Interviewer: This site mixes acidic, basic and oily side chains across helices and a glycine-rich loop. How does an antibody cover the oily parts while giving the polar groups partners in place of water? The target is a DUF1311 domain-containing protein from Roseibium sp., and the binder is an antibody Fv.

Target: MMGLVLPLLATAQENDPPKEIDCGYPLNNAERTFCADKALAEAEAAMDEAYRNLQEKLFAMDAELPDHLKGSPEALAKAQLAWRNYRDLDCKAYGFPFQGGTRGNALFRSCMIILTRQRADDLSATIEDYGN

Starting heavy and light chains: VH: QVQLTESGPGLVAPSQSLSITCTVSGFSLTRHDVHWVRQPPGKGLEWLVVIDGAGGPFYNSALKSRLSISKDNSKSQVFLKMNSLQTDDTAMYYCARLNGDNYWGQGTTLTVSS VL: DIELTQSPATLSVTPGDSVSLSCRASQSVYDILHWYQQKSHESPRLLIKYASTSLSGIPSRFSGSGSGTDFTLSINSVETEDFGMYFCQQSYDDVFTFGGGTKLEIK

The predicted pose of the binder on its target:
């Protein structure tokens, strides 16, 4: 699957070009937060793609079953909803000793990135298991 | 017994700079963030800036070019500066601790007028 | 910065009515959204933190709900002391933002 390129319509013109943030070398806390938000968005996109691909596989597998044995896409949907709630609560708990400050915000983001990447990997691994 | 108290000039001419001080008691500036929020007369709340325990600032993006914040931990003071004041900068200016807590100063009024 | 849009701008009600105030975020803030009350000539007062957790001493007629981008403050049976301004505020980002506010006024 070729990568998707989103068109960006930028209308602002300035004398100085916008500063590019190098997420390999963030210079300050504001850049670190920007980079964490970017990483979380990328992890979410990867997880959503893996989830969508697994749902397509499950619908195809259900099509080969008698009606009373169908239901795996719905079971996965319930599992994914419960997992999202678990992630959000677990990461809230992780940052809670420092809640309402910049450290709590950073801990929340780190937790969210890690767990979301792990879920994306787990969903992709499940697709592979079913393919054989 | 957490308290925050703002002090500032009251009246400033356009194009001048605002300097206001927040003096805190009952907590350490190294352990808690302090925020500045303003409210123009009859209007809503506008968040300006925070300085965190480590001294790192985060600014309202629309005002970033005109704002600076600093602190003196040993004096329990936070300092806000805003440059290039215009009449629409007229507002009540509050310092606050907003970390799930409800601690606001009484506010200090700034009027920007010729 | 994360934009918070409050609606309606004004609610005119009779004491005893129940009302809901809306706050919508421009991106997900999870449950990291808070509600404030402000009466004339006073500093803002925190009512609800993390979407739904009432602070100690807040009357039980106040409740909050929502997550992600859509949030609601509900006031069950409005009392005369409840009239004033209500603001939502997010602290998910280190750059905080407030909503534009909803004025609750007597009809």
């Amino acid at each position: 699957m070729m990568g998707l390129v989103l068109p960006l319509l930028a209308t602002a013109q300035e004398n100085d070009p916008p500063k590019e943030i190098d997420c390999g070398y963030p210079l300050n806390n504001a850049e670190r937060t920007f980079c964490a938000d970017k990483a979380l968005a990328e992890a979410e996109a990867a997880m959503d793609e893996a989830y969508r691909n697994l749902q397509e596989k499950l619908f195809a597998m259900d099509a080969e079953l008698p009606d009373h044995l169908k239901g795996s896409p719905e079971a996965l949907a319930k599992a994914q909803l419960a997992w999202r709630n678990y992630r959000d609560l677990d990461c809230k708990a992780y940052g809670f000793p420092f809640q309402g400050g910049t450290r709590g915000n950073a801990l929340f983001r780190s937790c969210m990135i890690i767990l979301t990447r792990q879920r994306a990997d787990d969903l992709s691994a499940t697709i592979e298991d079913y393919g054989n | 017994q957490v308290q925050l108290t703002e002090s500032g000039p009251g009246l400033v001419a356009p194009s001048q700079s605002l300097s206001i001080t927040c003096t805190v008691s009952g907590f350490s500036l190294t352990r808690h963030d302090v925020h500045w929020v303003r409210q123009p007369p009859g209007k809503g709340l506008e968040w300006l800036v925070v300085i965190d325990g480590a001294g790192g600032p985060f600014y309202n993006s629309a005002l970033k070019s005109r704002l600076s914040i600093s602190k003196d931990n040993s004096k329990s003071q936070v300092f806000l500066k805003m440059n290039s004041l215009q009449t629409d900068d007229t507002a009540m200016y509050y310092c606050a601790r907003l970390n799930g807590d409800n601690y606001w100063g009484q506010g200090t009024t700034l009027t920007v007028s010729s | 910065d994360i934009e918070l849009t409050q609606s309606p701008a004004t609610l005119s009600v009779t004491p005893g009515d129940s009302v809901s105030l809306s706050c919508r975020a421009s991106q997900s803030v999870y449950d990291i959204l808070h509600w404030y009350q402000q009466k004339s000539h006073e500093s803002p007062r925190l009512l609800i933190k993390y979407a739904s957790t009432s602070l100690s001493g807040i009357p039980s007629r106040f409740s909050g709900s929502g997550s992600g981008t859509d949030f609601t403050l509900s006031i069950n049976s409005v009392e005369t002391e409840d009239f004033g301004m209500y603001f939502c505020q997010q602290s998910y980002d280190d750059v905080f933002t407030f909503g534009g506010g909803t004025k609750l006024e007597i009809k």

Designer: The structures and binding effects here all come from computer modelling, not measurement. Numbering runs sequentially along each chain. Residues marked heavy or light are the antibody's; all others are the target's.

Interviewer: The opening round pairs heavy H32Y in CDR-H1 with heavy A54D in CDR-H2. Neither original residue steadily touches the target. What happens?

Designer: Predicted binding is stronger, and this becomes the current lead. Neither new residue makes steady contact, and light Y92 loses its hydrogen bond to D37, so the contacts don't explain the gain.

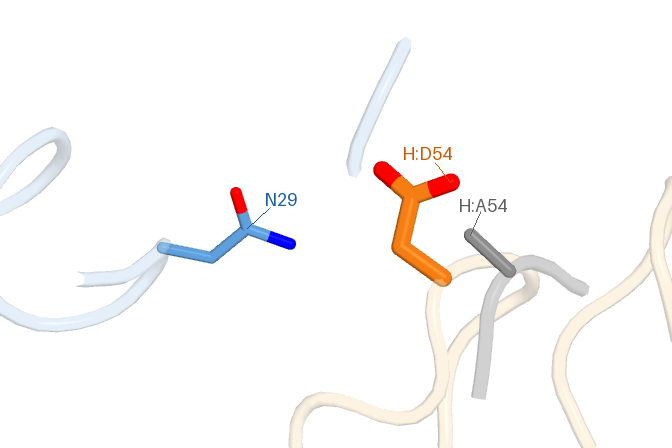
Heavy A54D near N29, with the old side chain gray, the new one orange and target residues blue. The close-ups each come from a single predicted structure, whose polar contacts are dashed; the text goes by what most predictions agree on, which may be fewer bonds.

Interviewer: Next come light D31N and light S91G. The CDR-L1 aspartate forms a salt bridge with K92, and the CDR-L3 serine's backbone hydrogen-bonds to N105.

Designer: Predicted affinity decreases, so both are dropped. Light G91 keeps the backbone bond, while light N31 trades the salt bridge for a hydrogen bond to the D88 backbone. Losing the charge pair may outweigh new heavy-chain contacts with the target's loop, though the glycine could also contribute.

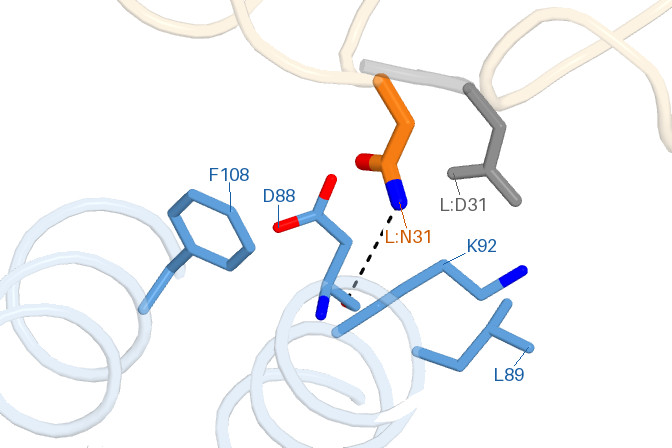
Light D31N with D88, L89, K92 and F108.

Interviewer: What about heavy D33L? This CDR-H1 aspartate hydrogen-bonds to the T102 backbone.

Designer: It is computed to be strongly unfavorable, and no reliable complex emerges. Leucine cannot accept a hydrogen bond, so it probably leaves that backbone without a partner.

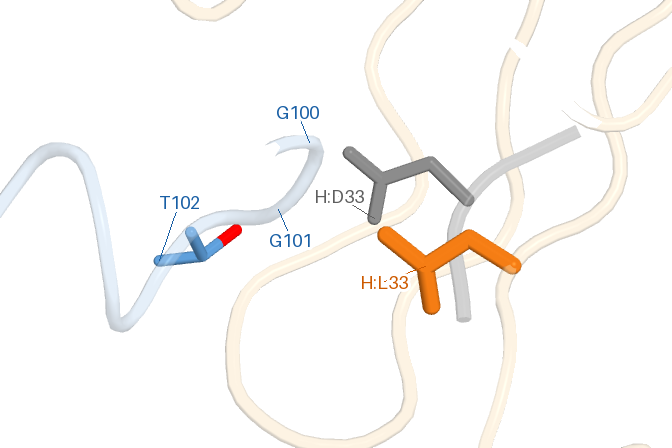
Heavy D33L with the target's G100, G101 and T102.

Interviewer: And heavy D52N, where the CDR-H2 aspartate rests against T102?

Designer: Predicted binding is weaker. Yet heavy N52 hydrogen-bonds to T102, heavy N99 bonds to the target's loop backbone, and light Y92 regains D37. Those contacts don't account for the loss; with the shape so similar, the missing charge may matter.

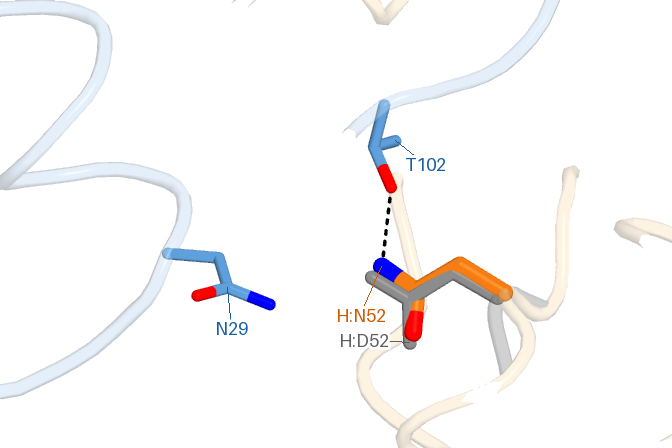
Heavy D52N near N29 and T102, with the old binder laid onto the new pose.

Interviewer: Light Y50, in CDR-L2, lies against K92. How does light Y50R fare?

Designer: Predicted affinity falls sharply, and the model cannot place the antibody with confidence. Arginine would remove an aromatic surface and bring positive charge beside a lysine, both plausible costs.

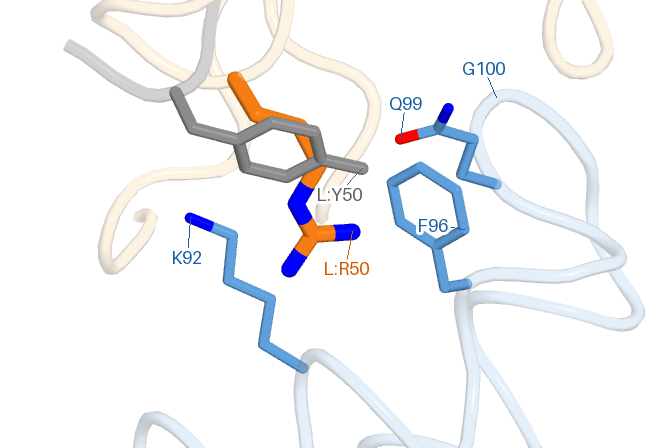
Light Y50R with the target's K92, F96, Q99 and G100.

Interviewer: Now light Y92S and light D94L, both in CDR-L3. The tyrosine contacts F108 and R109, its backbone bonding to R109. The aspartate hydrogen-bonds to T33 and N105 and touches T102.

Designer: Together they are computed to be highly unfavorable, with no trustworthy pose. Serine offers little packing surface and leucine has no polar tip, so either could be responsible.

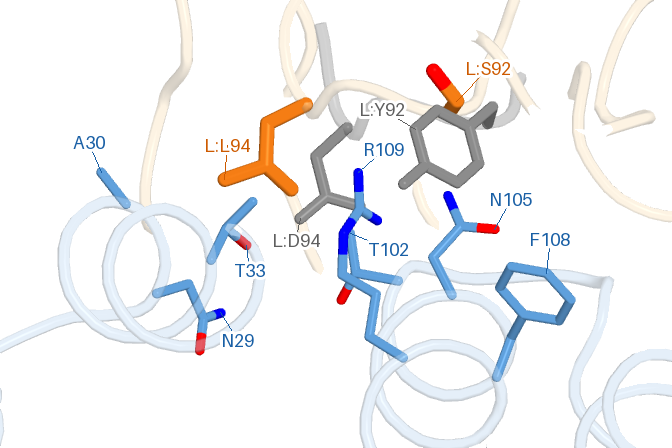
Light Y92S and light D94L with T33, T102, N105, F108 and R109.

Interviewer: What of light Y30N with light D31T? That CDR-L1 tyrosine covers D88, F108 and M112, next to the aspartate's bridge to K92.

Designer: Predicted binding is much weaker, and the arrangement becomes uncertain. The loop presumably suffers from giving up a large nonpolar surface and a complementary charge at once.

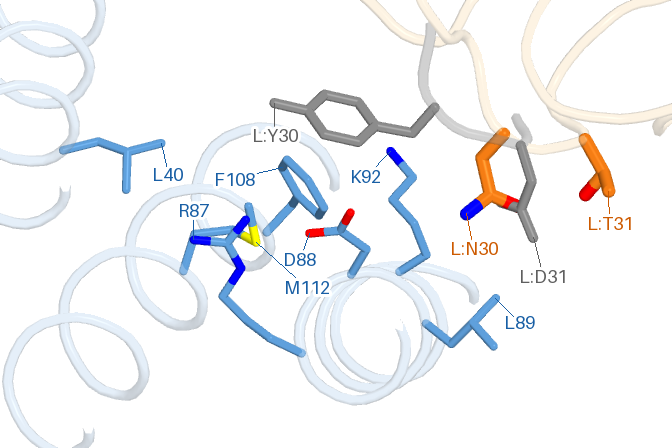
Light Y30N and light D31T with D88, K92, F108 and M112.

Interviewer: Suppose heavy D52L joins light D31N, changing the aspartates that meet T102 and K92, respectively?

Designer: Predicted affinity drops steeply, leaving no dependable structure. Both positions lose their charge, and leucine may sit poorly by the threonine's hydroxyl, but the effects cannot be separated.

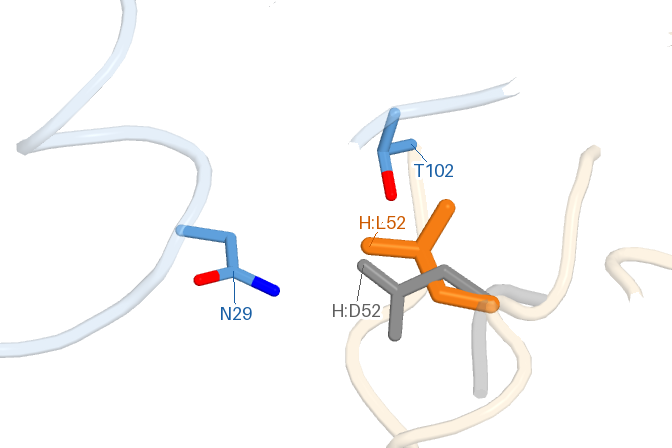
Heavy D52L near N29 and T102, with the variant laid onto the earlier design's pose.

Interviewer: Heavy G100, in CDR-H3, makes a backbone-to-backbone hydrogen bond with Q99. What does heavy G100N do?

Designer: Predicted binding is essentially unchanged, and the current lead keeps its glycine. The bond persists, probably because it needs no particular side chain. Light Y92 regains D37 without evident benefit.

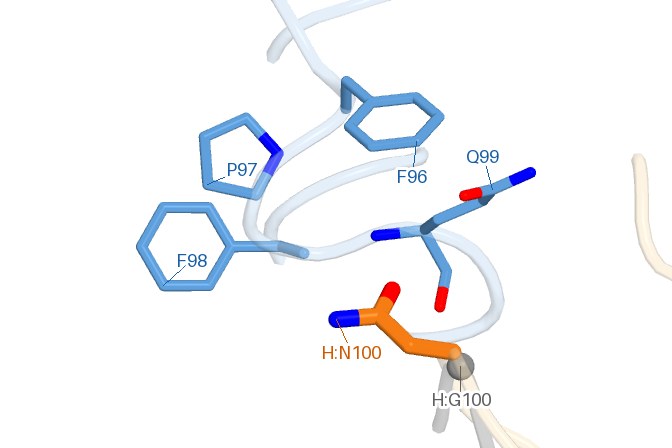
Heavy G100N with the target's F96, P97, F98 and Q99.

Interviewer: And heavy P57K? That CDR-H2 proline has no lasting target contact.

Designer: Predicted affinity increases, making this the current lead. The lysine stays clear of the target too, but heavy N99 gains a hydrogen bond to the backbone of target G100. Removing proline's constraint may let the antibody's loops settle differently.

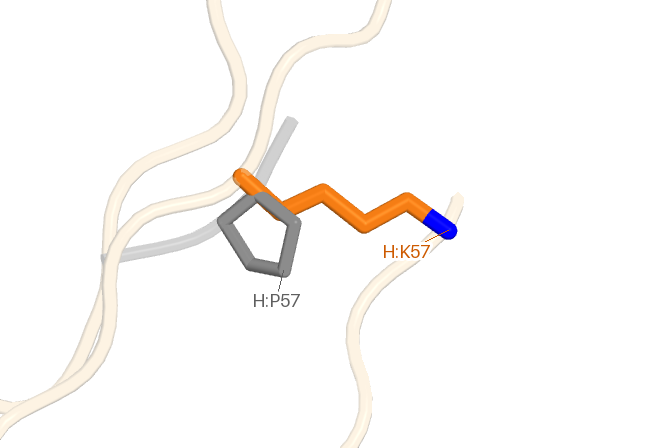
Heavy P57K, with no target residue close enough to draw.

Interviewer: Then light K49I with light D94Y. The framework lysine only grazes Q99, while the aspartate bonds to T33 and N105 and touches T102.

Designer: The pair is computed to be very unfavorable. The pose shifts, light I49 has no steady contact, and light Y94 leans on T33 without the former hydrogen bonds. Heavy N99 and light Y92 also lose bonds, to target G100 and N105 respectively. The ring may be too bulky for this polar spot, though the framework replacement could share the blame.

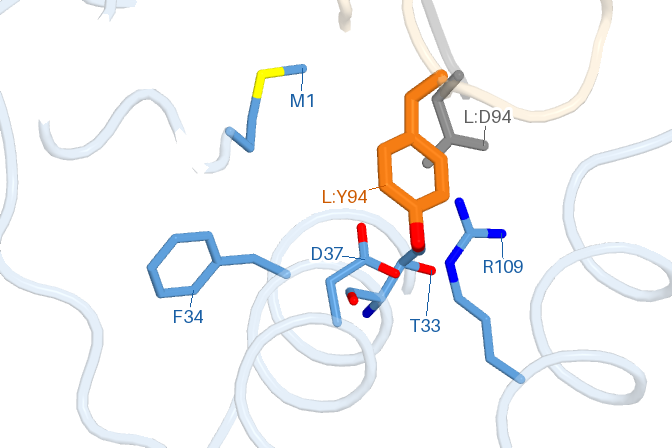
Light D94Y with T33, F34, D37 and R109, the old binder laid onto the new pose.

Interviewer: How about heavy G56L and light D31S? The CDR-H2 glycine just brushes N29, and the aspartate pairs with K92.

Designer: Predicted binding is far weaker. Heavy L56 settles against N29, but light S31 loses steady contact, and in the shifted pose light Y30 leaves D88 for L40 and E44. The missing salt bridge is again a suspect, as is the bulk replacing glycine.

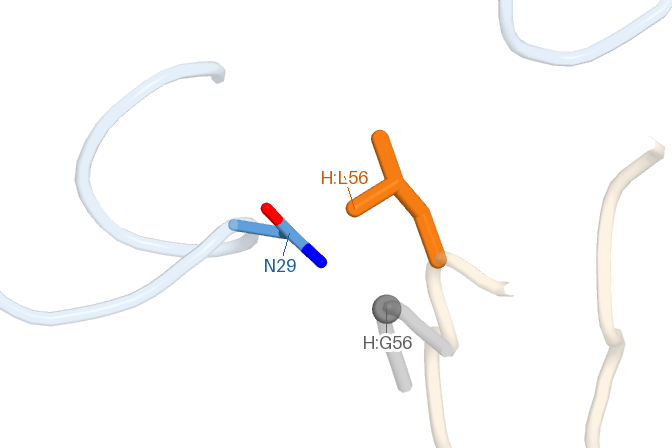
Heavy G56L beside N29.

Interviewer: Consider light I32F with light D94N. The CDR-L1 isoleucine makes no steady contact; the aspartate meets T33, T102 and N105.

Designer: Predicted affinity rises, and both enter the current lead. Light F32 packs against F108, while light N94 preserves the aspartate's contacts. As the pose shifts, light Y50 reaches target F96, light F96 meets T102, and heavy G100 bonds to Q99, although heavy N99 loses its bond to target G100. Added aromatic packing with intact hydrogen bonding is a plausible explanation, but neither replacement is isolated.

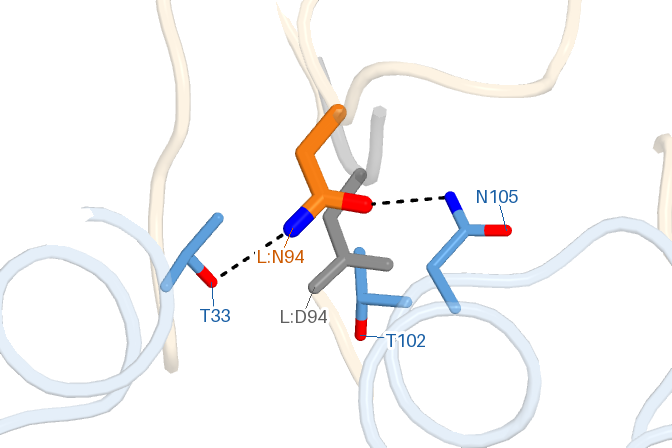
Light D94N with T33, T102 and N105.

Interviewer: And heavy D52V with light Y50V? The aspartate now hydrogen-bonds to N29 and T102, also packing against the latter. The tyrosine spans the target's K92, F96 and Q99.

Designer: Predicted affinity decreases greatly, so neither is kept. The valines retain the packing partners, but heavy V52 cannot make those hydrogen bonds, and light F96 loses T102. Valine probably also covers less of the target than tyrosine does.

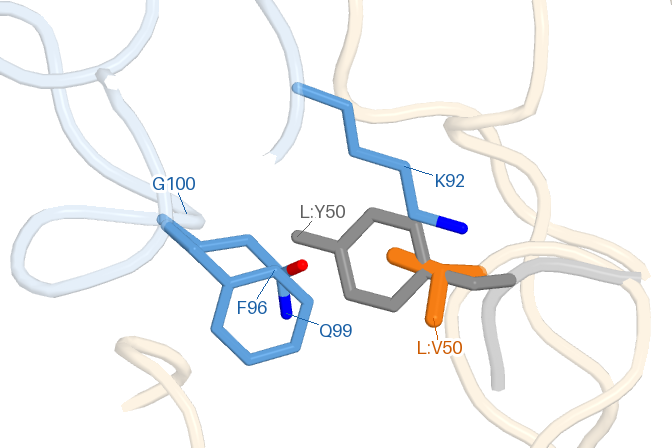
Light Y50V with the target's K92, F96, Q99 and G100.

Interviewer: Which design comes out best overall?

Designer: The one carrying heavy H32Y, A54D and P57K with light I32F and D94N. Its predicted binding is much stronger than the starting antibody's, and its interface is modelled with confidence.

Final heavy and light chains: VH: QVQLTESGPGLVAPSQSLSITCTVSGFSLTRYDVHWVRQPPGKGLEWLVVIDGDGGKFYNSALKSRLSISKDNSKSQVFLKMNSLQTDDTAMYYCARLNGDNYWGQGTTLTVSS VL: DIELTQSPATLSVTPGDSVSLSCRASQSVYDFLHWYQQKSHESPRLLIKYASTSLSGIPSRFSGSGSGTDFTLSINSVETEDFGMYFCQQSYDNVFTFGGGTKLEIK

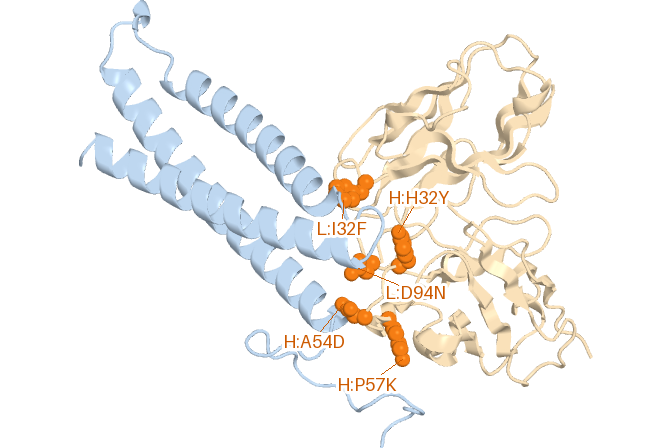
The final complex, target pale blue and binder pale orange, with side chains that differ from the start as orange spheres.

Interviewer: So what does this target want from a binder?

Designer: The predictions favor aromatic rings beside precisely placed polar groups. Light Y30, F32 and Y92 gather around F108, and light Y50 covers the target's K92 and F96. Light D31 supplies negative charge for K92. Around T102, heavy F58 provides packing, heavy D33 and D52 accept hydrogen bonds, and a compact polar residue at light 94 reaches T33 and N105.

They argue against leucine at heavy 33, asparagine at heavy 52 and arginine at light 50. On the less direct evidence of paired replacements, they also discourage shrinking the contact tyrosines, neutralizing light D31, or putting bulky or oily residues at heavy 52 and light 94. Extra contacts alone don't ensure stronger predicted binding, and loop positions that never steadily touch the target are worth exploring.